Engineer: The target is a response regulator transcription factor from Thermoactinomycetaceae, possibly just one domain of it, and the binder is a nanobody.

Target: MEEHQVDLTPMERKVAIQIAKGKTNAEIADHLFISQRRVGQLISSIKRKWQVHSRVLIGMMALHLGWATLAIHPRTVEVLEKKVHVR

Starting nanobody: QVQLVESGGGLVQAGGTLKLSCAASGSTSGIYNMAWYRQAPGKQRELVASIVFGSFINYADSVKGRFTISKDNAENTLYLRMNSLKPEDTAVYYCKAGAISRGKVYAYWGQGTQVTVSS

In silico complex, binder last:
Amino acid sequence: MEEHQVDLTPMERKVAIQIAKGKTNAEIADHLFISQRRVGQLISSIKRKWQVHSRVLIGMMALHLGWATLAIHPRTVEVLEKKVHVR
Amino acid sequence: QVQLVESGGGLVQAGGTLKLSCAASGSTSGIYNMAWYRQAPGKQRELVASIVFGSFINYADSVKGRFTISKDNAENTLYLRMNSLKPEDTAVYYCKAGAISRGKVYAYWGQGTQVTVSS
């Protein structure tokens, strides 16, 4: 049996965060001062490392890891907070 | 720690069917994907099928329509039903899990199960 920690490079992490923010490859390239071709290469590497098959899943993974958060109006999308009566 | 144990491999004639199982145990709550890979002699390990976040299924083109991946969440067991097997499906099949623990991502592999398809 094998166990390996899977690490993204700093640039791959930045790309994953931008995907979670809904950015296009052109927007990511501009934000990070790299070519769109390089962005595509980084996305392919992230897919291989995390074993996810789409950019949407990269974004979901970054949100799940807490690397990005959604700034959503509470009434629009809300995880219902259960109120606990204490005391 | 996640432990993965594959079973169900064997020798089968072309056109036949096999069902592989992968039992996951240990700290399984952080698993975000499970997948089957295979490696034929002299070739690189390749993805066969995956389930991500319990719902997003992907298949290699070479197995679409013939193989079905599924997971029993109550038993933490991943399955691969392989129909219409071909000699080129001969390989060691590996179970893989990706898991998140304390904000870090880990990959776990089983030891594999041999599938041999005779012509």

Where is the site?

Analyst: It spans the target's N-terminal segment, Met1 to Val6, and a largely helical patch from Lys49 to Leu65. Nanobody numbering is sequential along the chain. All structures and binding effects here are computed, not measured, and may be mistaken.

Engineer: The first step makes two swaps in the binder's CDR3. Ala107 forms a backbone hydrogen bond with target His4, and Tyr108 rests against target Glu3. True or false: p.Ala107Gln with p.Tyr108Lys would boost predicted affinity.

Analyst: True, predicted affinity goes up, and the pair becomes the running best. Gln107 keeps the backbone bond, touches target Val6 and hydrogen-bonds to the target's Lys49 backbone. Lys108 lies along target Met1, Glu2 and Glu3, where positive charge plausibly helps. This step alone can't divide the credit.

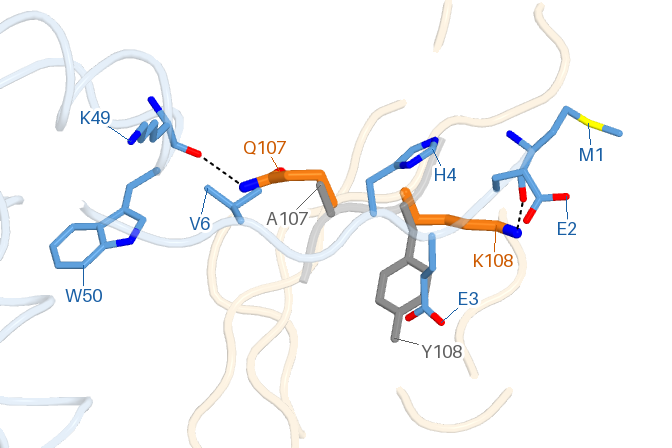
The swaps p.Ala107Gln and p.Tyr108Lys near target Met1 to His4, Val6 and Lys49, with old side chains gray, new ones orange and target residues blue. In every panel, a dashed line is a polar contact in that particular model; the discussion ignores those that don't recur across predictions.

Engineer: Binder Gln107 now contacts target His4, Val6 and Lys49. Assess whether p.Gln107Glu damages binding.

Analyst: It does; predicted binding suffers. Glutamate keeps the His4 and Val6 contacts but can't donate a hydrogen bond to the Lys49 backbone. Its negative charge may also sit poorly near the target's acidic N-terminus.

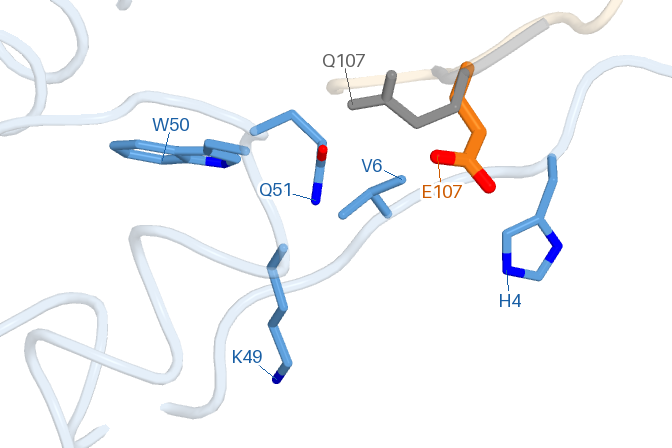
The swap p.Gln107Glu near target His4, Val6 and Lys49.

Engineer: In CDR2, Ile57 only grazes target His53, while Asn58 leans on it. Does p.Ile57Thr with p.Asn58Tyr weaken the interaction?

Analyst: No, the modelled interaction is essentially unaffected, so neither is kept. Thr57 still grazes His53 and Tyr58 still leans on it, the larger ring finding no extra partner.

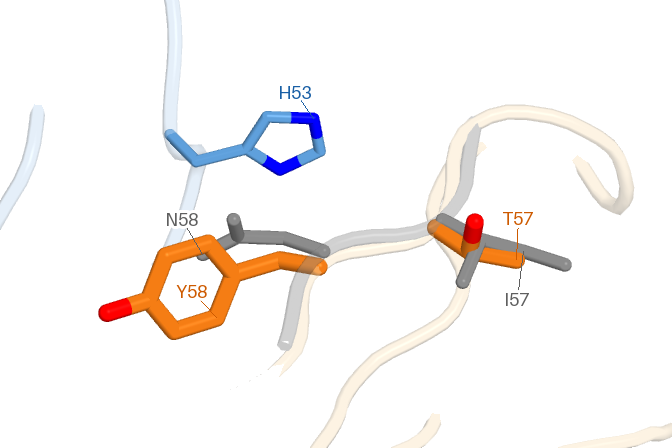
The swaps p.Ile57Thr and p.Asn58Tyr beside target His53.

Engineer: In CDR3, Ile100 nestles against target Met61, His64 and Leu65, and Lys104 touches target Gln5. True or false: p.Ile100Tyr with p.Lys104Leu would raise affinity.

Analyst: False; predicted affinity falls sharply. Tyr100 hydrogen-bonds to His64 and keeps Leu65 but loses Met61, while Leu104 still touches Gln5. Poorer hydrophobic fit or the lost positive charge could be responsible; the two aren't separated.

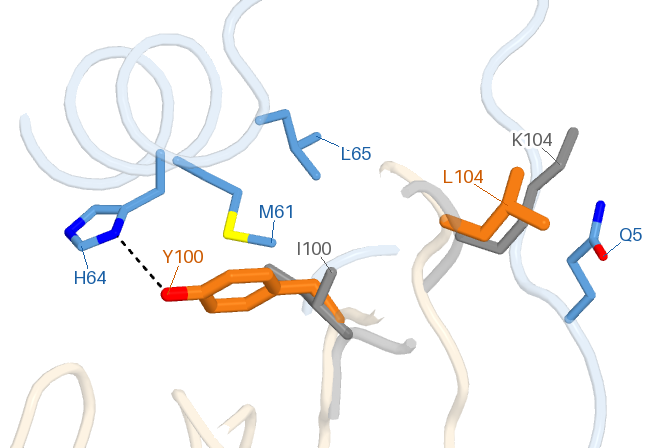
The swaps p.Ile100Tyr and p.Lys104Leu with target Gln5, Met61, His64 and Leu65.

Engineer: Val105 in CDR3 pairs its backbone with target Val6 and sits against target Trp50 and Met61. Assess whether p.Val105Arg harms binding.

Analyst: It does; predicted binding suffers badly. The complex can't be modelled with confidence, so there are no reliable new contacts to describe. A long, charged side chain probably doesn't fit this compact hydrophobic spot.

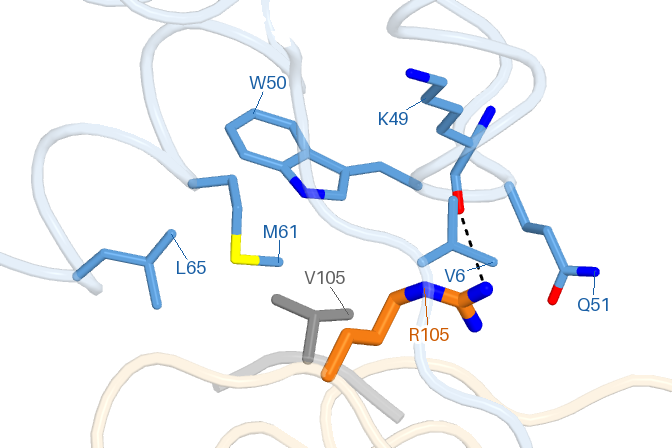
The swap p.Val105Arg amid target Val6, Trp50, Met61 and Leu65.

Engineer: Ser101, also in CDR3, has no consistent contact with the target. Does p.Ser101Arg weaken the interaction?

Analyst: No, the predicted interaction tightens, and this becomes the running best. Arg101 forms a salt bridge with target Glu3, which the binder's Gln1 and Val2 now contact too. Arginine seems to supply reach and charge that serine lacks.

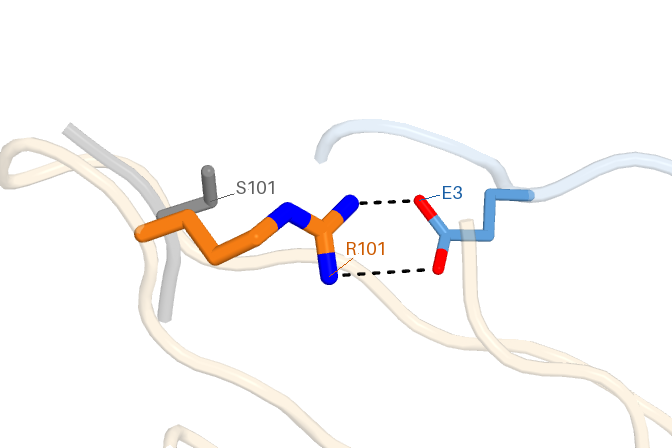
The swap p.Ser101Arg with target Glu3.

Engineer: Back to binder Ile57, which just brushes target His53. True or false: p.Ile57Thr alone would boost affinity.

Analyst: False; computed affinity stays level. Threonine makes the same faint contact, suggesting a peripheral position. Elsewhere, binder Gln107 loses its bond to target Lys49 at no apparent cost.

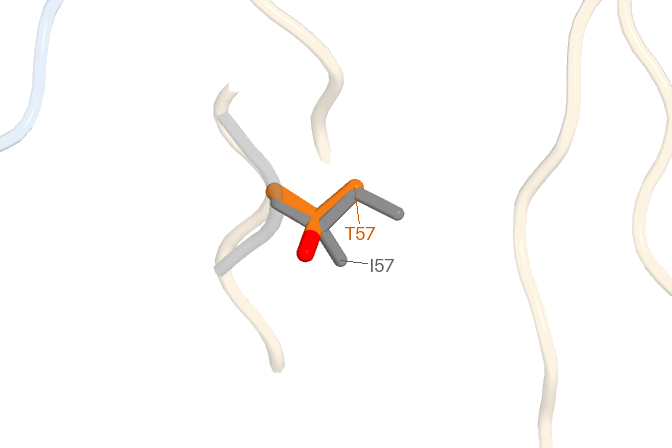
The swap p.Ile57Thr, with no target residue close enough to be drawn.

Engineer: Its neighbour Asn58 rests on target His53. Assess whether p.Asn58Glu damages binding.

Analyst: It doesn't; predicted binding is stable. Glu58 rests on His53 too, without a salt bridge, so this contact appears to tolerate a negative charge.

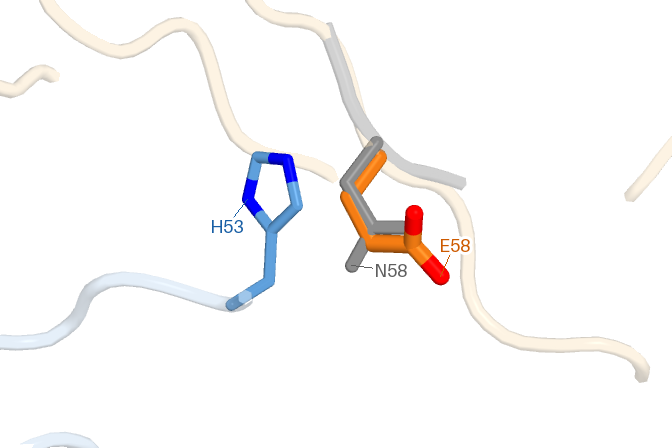
The swap p.Asn58Glu beside target His53.

Engineer: Tyr106 in CDR3 lies against target Gln5. Does p.Tyr106Gln weaken the interaction?

Analyst: Yes, the predicted interaction is much weaker. Gln106 still touches Gln5, but target Glu3 loses its salt bridge to binder Arg101 and its contacts with binder Gln1 and Val2. The aromatic ring may brace that whole arrangement.

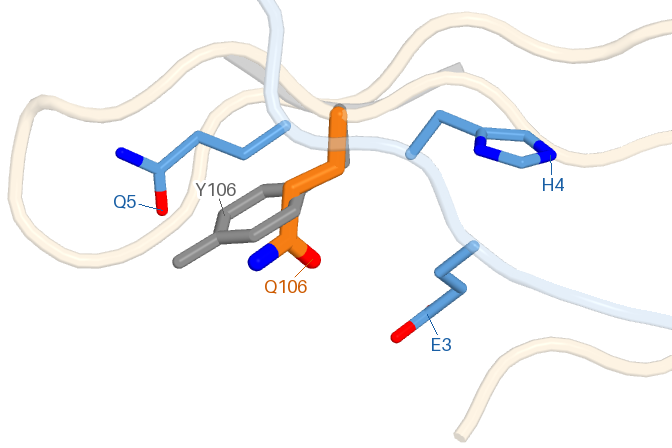
The swap p.Tyr106Gln with target Glu3, His4 and Gln5.

Engineer: In CDR2, Phe53 covers target Leu57, Met60 and Met61, and Phe56 covers the first two. True or false: p.Phe53Ile with p.Phe56Trp would improve affinity.

Analyst: False; predicted affinity drops steeply. Both new residues touch Leu57 and Met60, but Ile53 misses Met61. Shape seems to matter as well as hydrophobicity, though either the shorter isoleucine or the bulkier tryptophan could be at fault.

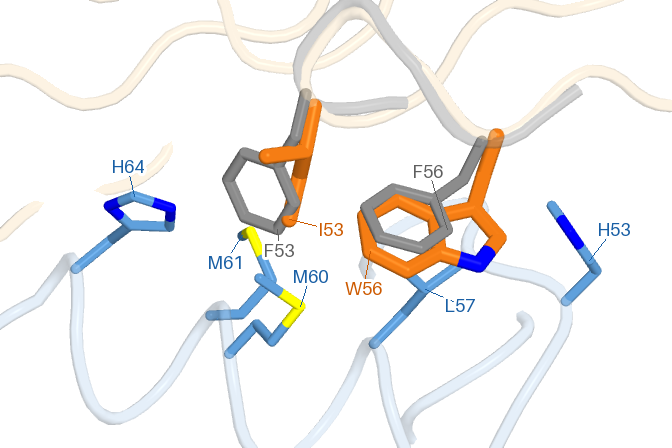
The swaps p.Phe53Ile and p.Phe56Trp with target Leu57, Met60, Met61 and His64.

Engineer: Binder Asn58 still sits against target His53. Assess whether p.Asn58Gln hurts binding.

Analyst: It doesn't; modelled binding holds steady. The longer amide makes the same contact. With tyrosine and glutamate also tolerated, this position looks undemanding.

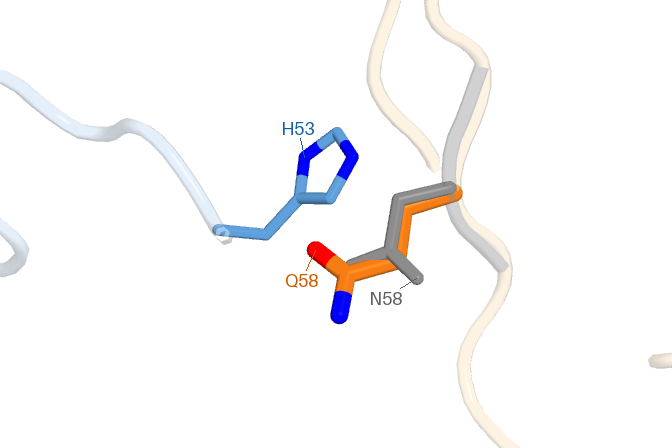
The swap p.Asn58Gln beside target His53.

Engineer: Binder Arg101 has its salt bridge to target Glu3. Does p.Arg101Leu weaken the interaction?

Analyst: Yes, it weakens the predicted interaction. Leucine finds no lasting partner, and binder Gln1 and Val2 also let go of Glu3. Hydrophobic bulk is apparently no substitute for the charge.

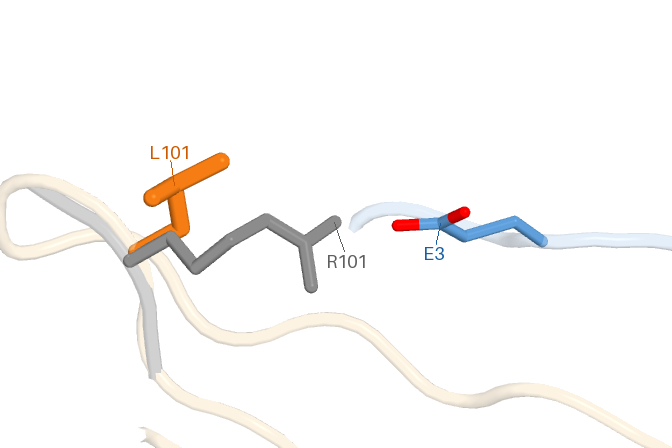
The swap p.Arg101Leu with target Glu3.

Engineer: Binder Gln107 bonds to the backbones of target His4 and Lys49 and touches target Val6. True or false: p.Gln107Thr would boost affinity.

Analyst: False; predicted affinity stays level, and glutamine remains. Threonine keeps only the backbone pairing with His4, so the other contacts look dispensable. That points to charge, more than a lost bond, as glutamate's problem here.

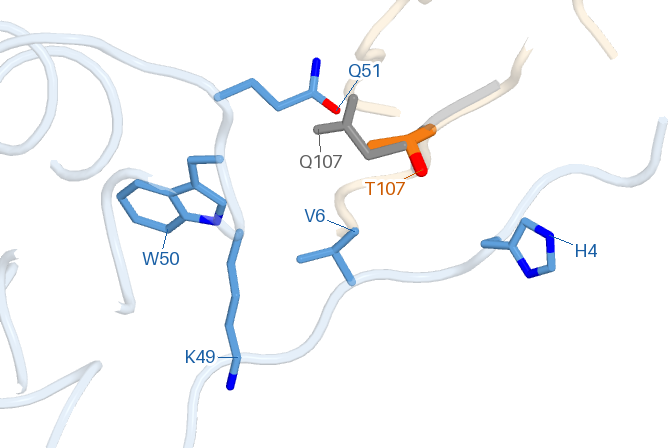
The swap p.Gln107Thr near target His4, Val6 and Lys49.

Engineer: Tyr32 in CDR1 hydrogen-bonds to the target's Trp50 backbone and touches target Met61, while binder Ile57 skims target His53. Assess whether p.Tyr32Trp with p.Ile57Val damages binding.

Analyst: It does; predicted binding suffers. Trp32 presses against target Trp50, Val52 and Met61 but lacks the hydrogen bond, and Val57 still skims His53. Since position 57 tolerates threonine, tryptophan is the likelier cause, though it isn't isolated here.

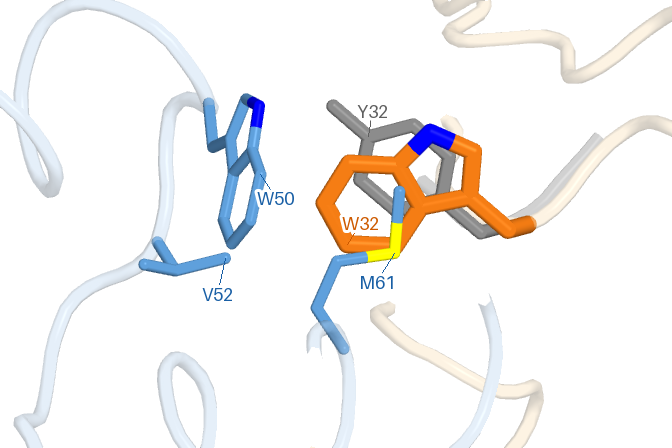
The swap p.Tyr32Trp with target Trp50, Val52 and Met61.

Engineer: Return to binder Arg101, paired with target Glu3. Does p.Arg101Gly weaken the interaction?

Analyst: Yes, the predicted interaction weakens greatly. Glycine makes no stable target contact, so the salt bridge is gone. The contacts don't explain why it fares worse than leucine, although added loop flexibility could.

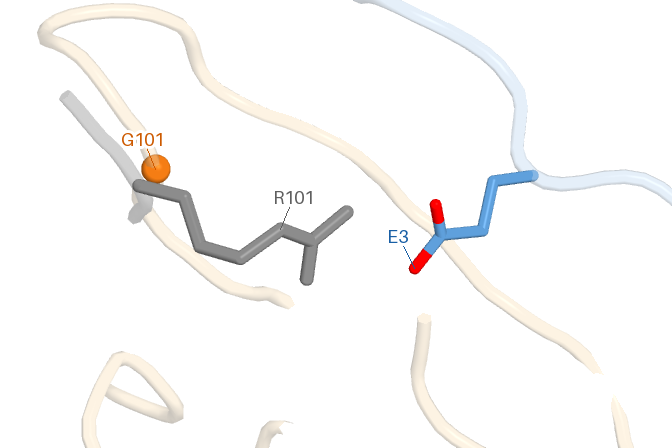
The swap p.Arg101Gly with target Glu3.

Engineer: Binder Tyr32 still has its bond to target Trp50 and its contact with target Met61. True or false: p.Tyr32Leu would raise affinity.

Analyst: False; predicted affinity goes down. Leucine loses both and touches target His64 instead. Like tryptophan, it lacks the hydroxyl that probably anchors tyrosine to the target's backbone.

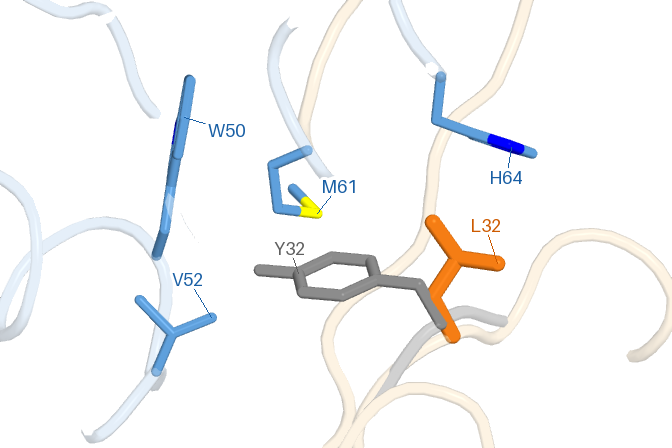
The swap p.Tyr32Leu with target Trp50, Val52, Met61 and His64.

Engineer: Next door in CDR1, Asn33 hydrogen-bonds to the backbone of target Gln51. Assess whether p.Asn33Leu damages binding.

Analyst: It doesn't; predicted binding improves, making this the running best. Leu33 gives up the bond and only brushes target Trp50 and Gln51, while binder Val105 gains contact with target Met61. Leucine's own contacts don't explain the gain; it may help neighbouring residues settle.

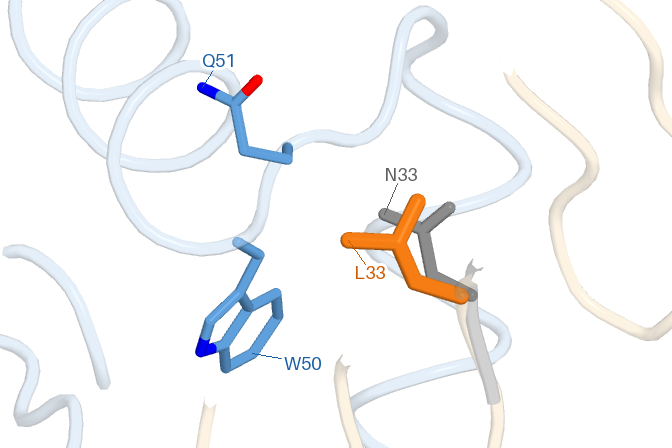
The swap p.Asn33Leu with target Trp50 and Gln51.

Engineer: With Leu33 beside it, binder Tyr32 still engages the target's Trp50 backbone and Met61. Does p.Tyr32Trp alone weaken the interaction?

Analyst: Yes, the modelled interaction is far weaker. Trp32 again touches target Trp50, Val52 and Met61 without the hydrogen bond. Binder Val105 also loses target Trp50, and binder Gln107 loses a bond to target His4, so the larger ring may be crowding CDR3.

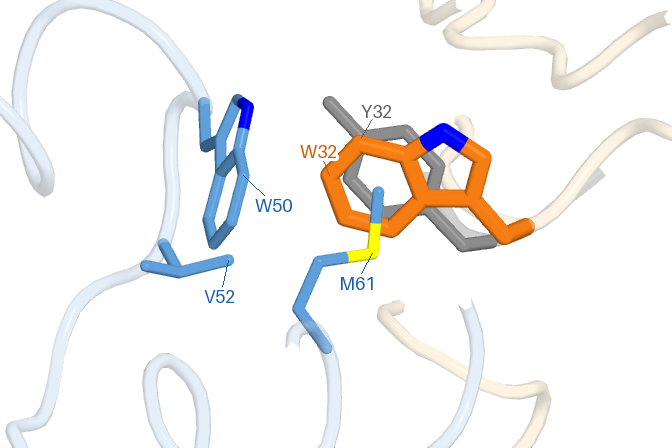
The swap p.Tyr32Trp among target Trp50, Val52 and Met61.

Engineer: Binder Lys108 lies against target Met1 and Glu3. True or false: p.Lys108Tyr, restoring the starting residue, would boost affinity.

Analyst: False; predicted affinity falls a long way. Tyr108 touches and hydrogen-bonds to Glu3 but loses Met1, and binder Gln107 again loses a bond to target His4. This isolates lysine's value in the running best, probably as a flexible positive charge beside an acidic segment.

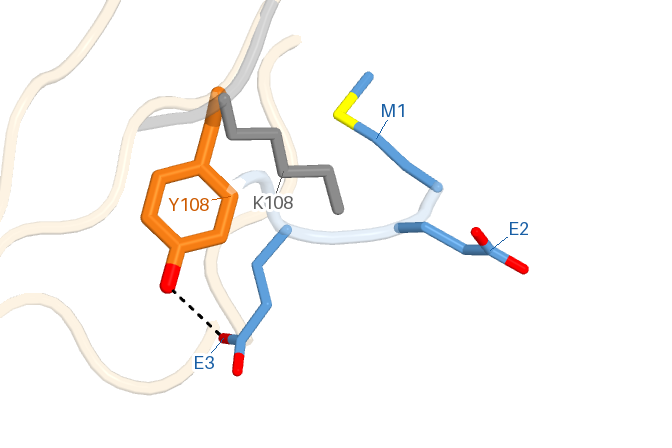
The swap p.Lys108Tyr with target Met1, Glu2 and Glu3.

Engineer: Which design is best overall?

Analyst: The one carrying p.Asn33Leu, p.Ser101Arg, p.Ala107Gln and p.Tyr108Lys. Its predicted binding is far better than the starting design's, and its interface is modelled with confidence.

Final nanobody: QVQLVESGGGLVQAGGTLKLSCAASGSTSGIYLMAWYRQAPGKQRELVASIVFGSFINYADSVKGRFTISKDNAENTLYLRMNSLKPEDTAVYYCKAGAIRRGKVYQKWGQGTQVTVSS

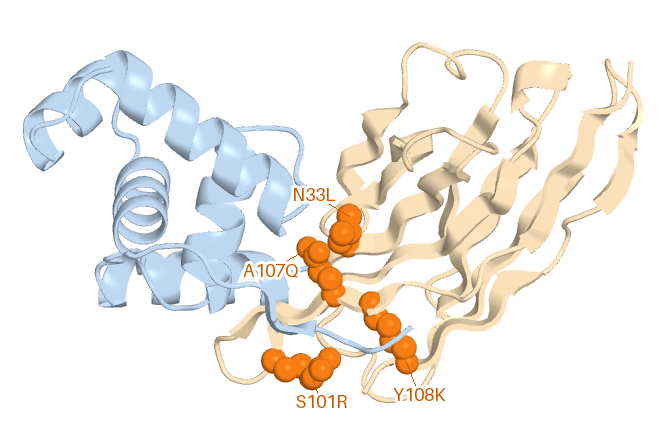
The whole final complex, with the target pale blue, the binder pale orange and side chains that differ from the start as orange spheres.

Engineer: So what does this target want from a binder?

Analyst: Along the target's N-terminal segment, the predictions favor backbone pairing through binder positions 105 and 107, with positive charge near target Glu3 from Arg101 and Lys108. They favor aromatic Tyr106 between the paired positions, and a neutral residue such as glutamine or threonine at 107.

On the target's helical patch, they favor compact, hydrophobic Val105 and a Tyr32 that can bond to the target's Trp50 backbone, with leucine preferred to asparagine at binder position 33. Binder Phe53, Phe56 and Ile100 cover the surface around target Leu57, Met60, Met61 and Leu65 and look worth keeping, though each is changed only alongside another swap. Binder positions 57 and 58 appear permissive.

The predictions argue against arginine at 105, glutamate at 107, glutamine at 106, tryptophan or leucine at 32, and giving up the positive charge at 101 or 108.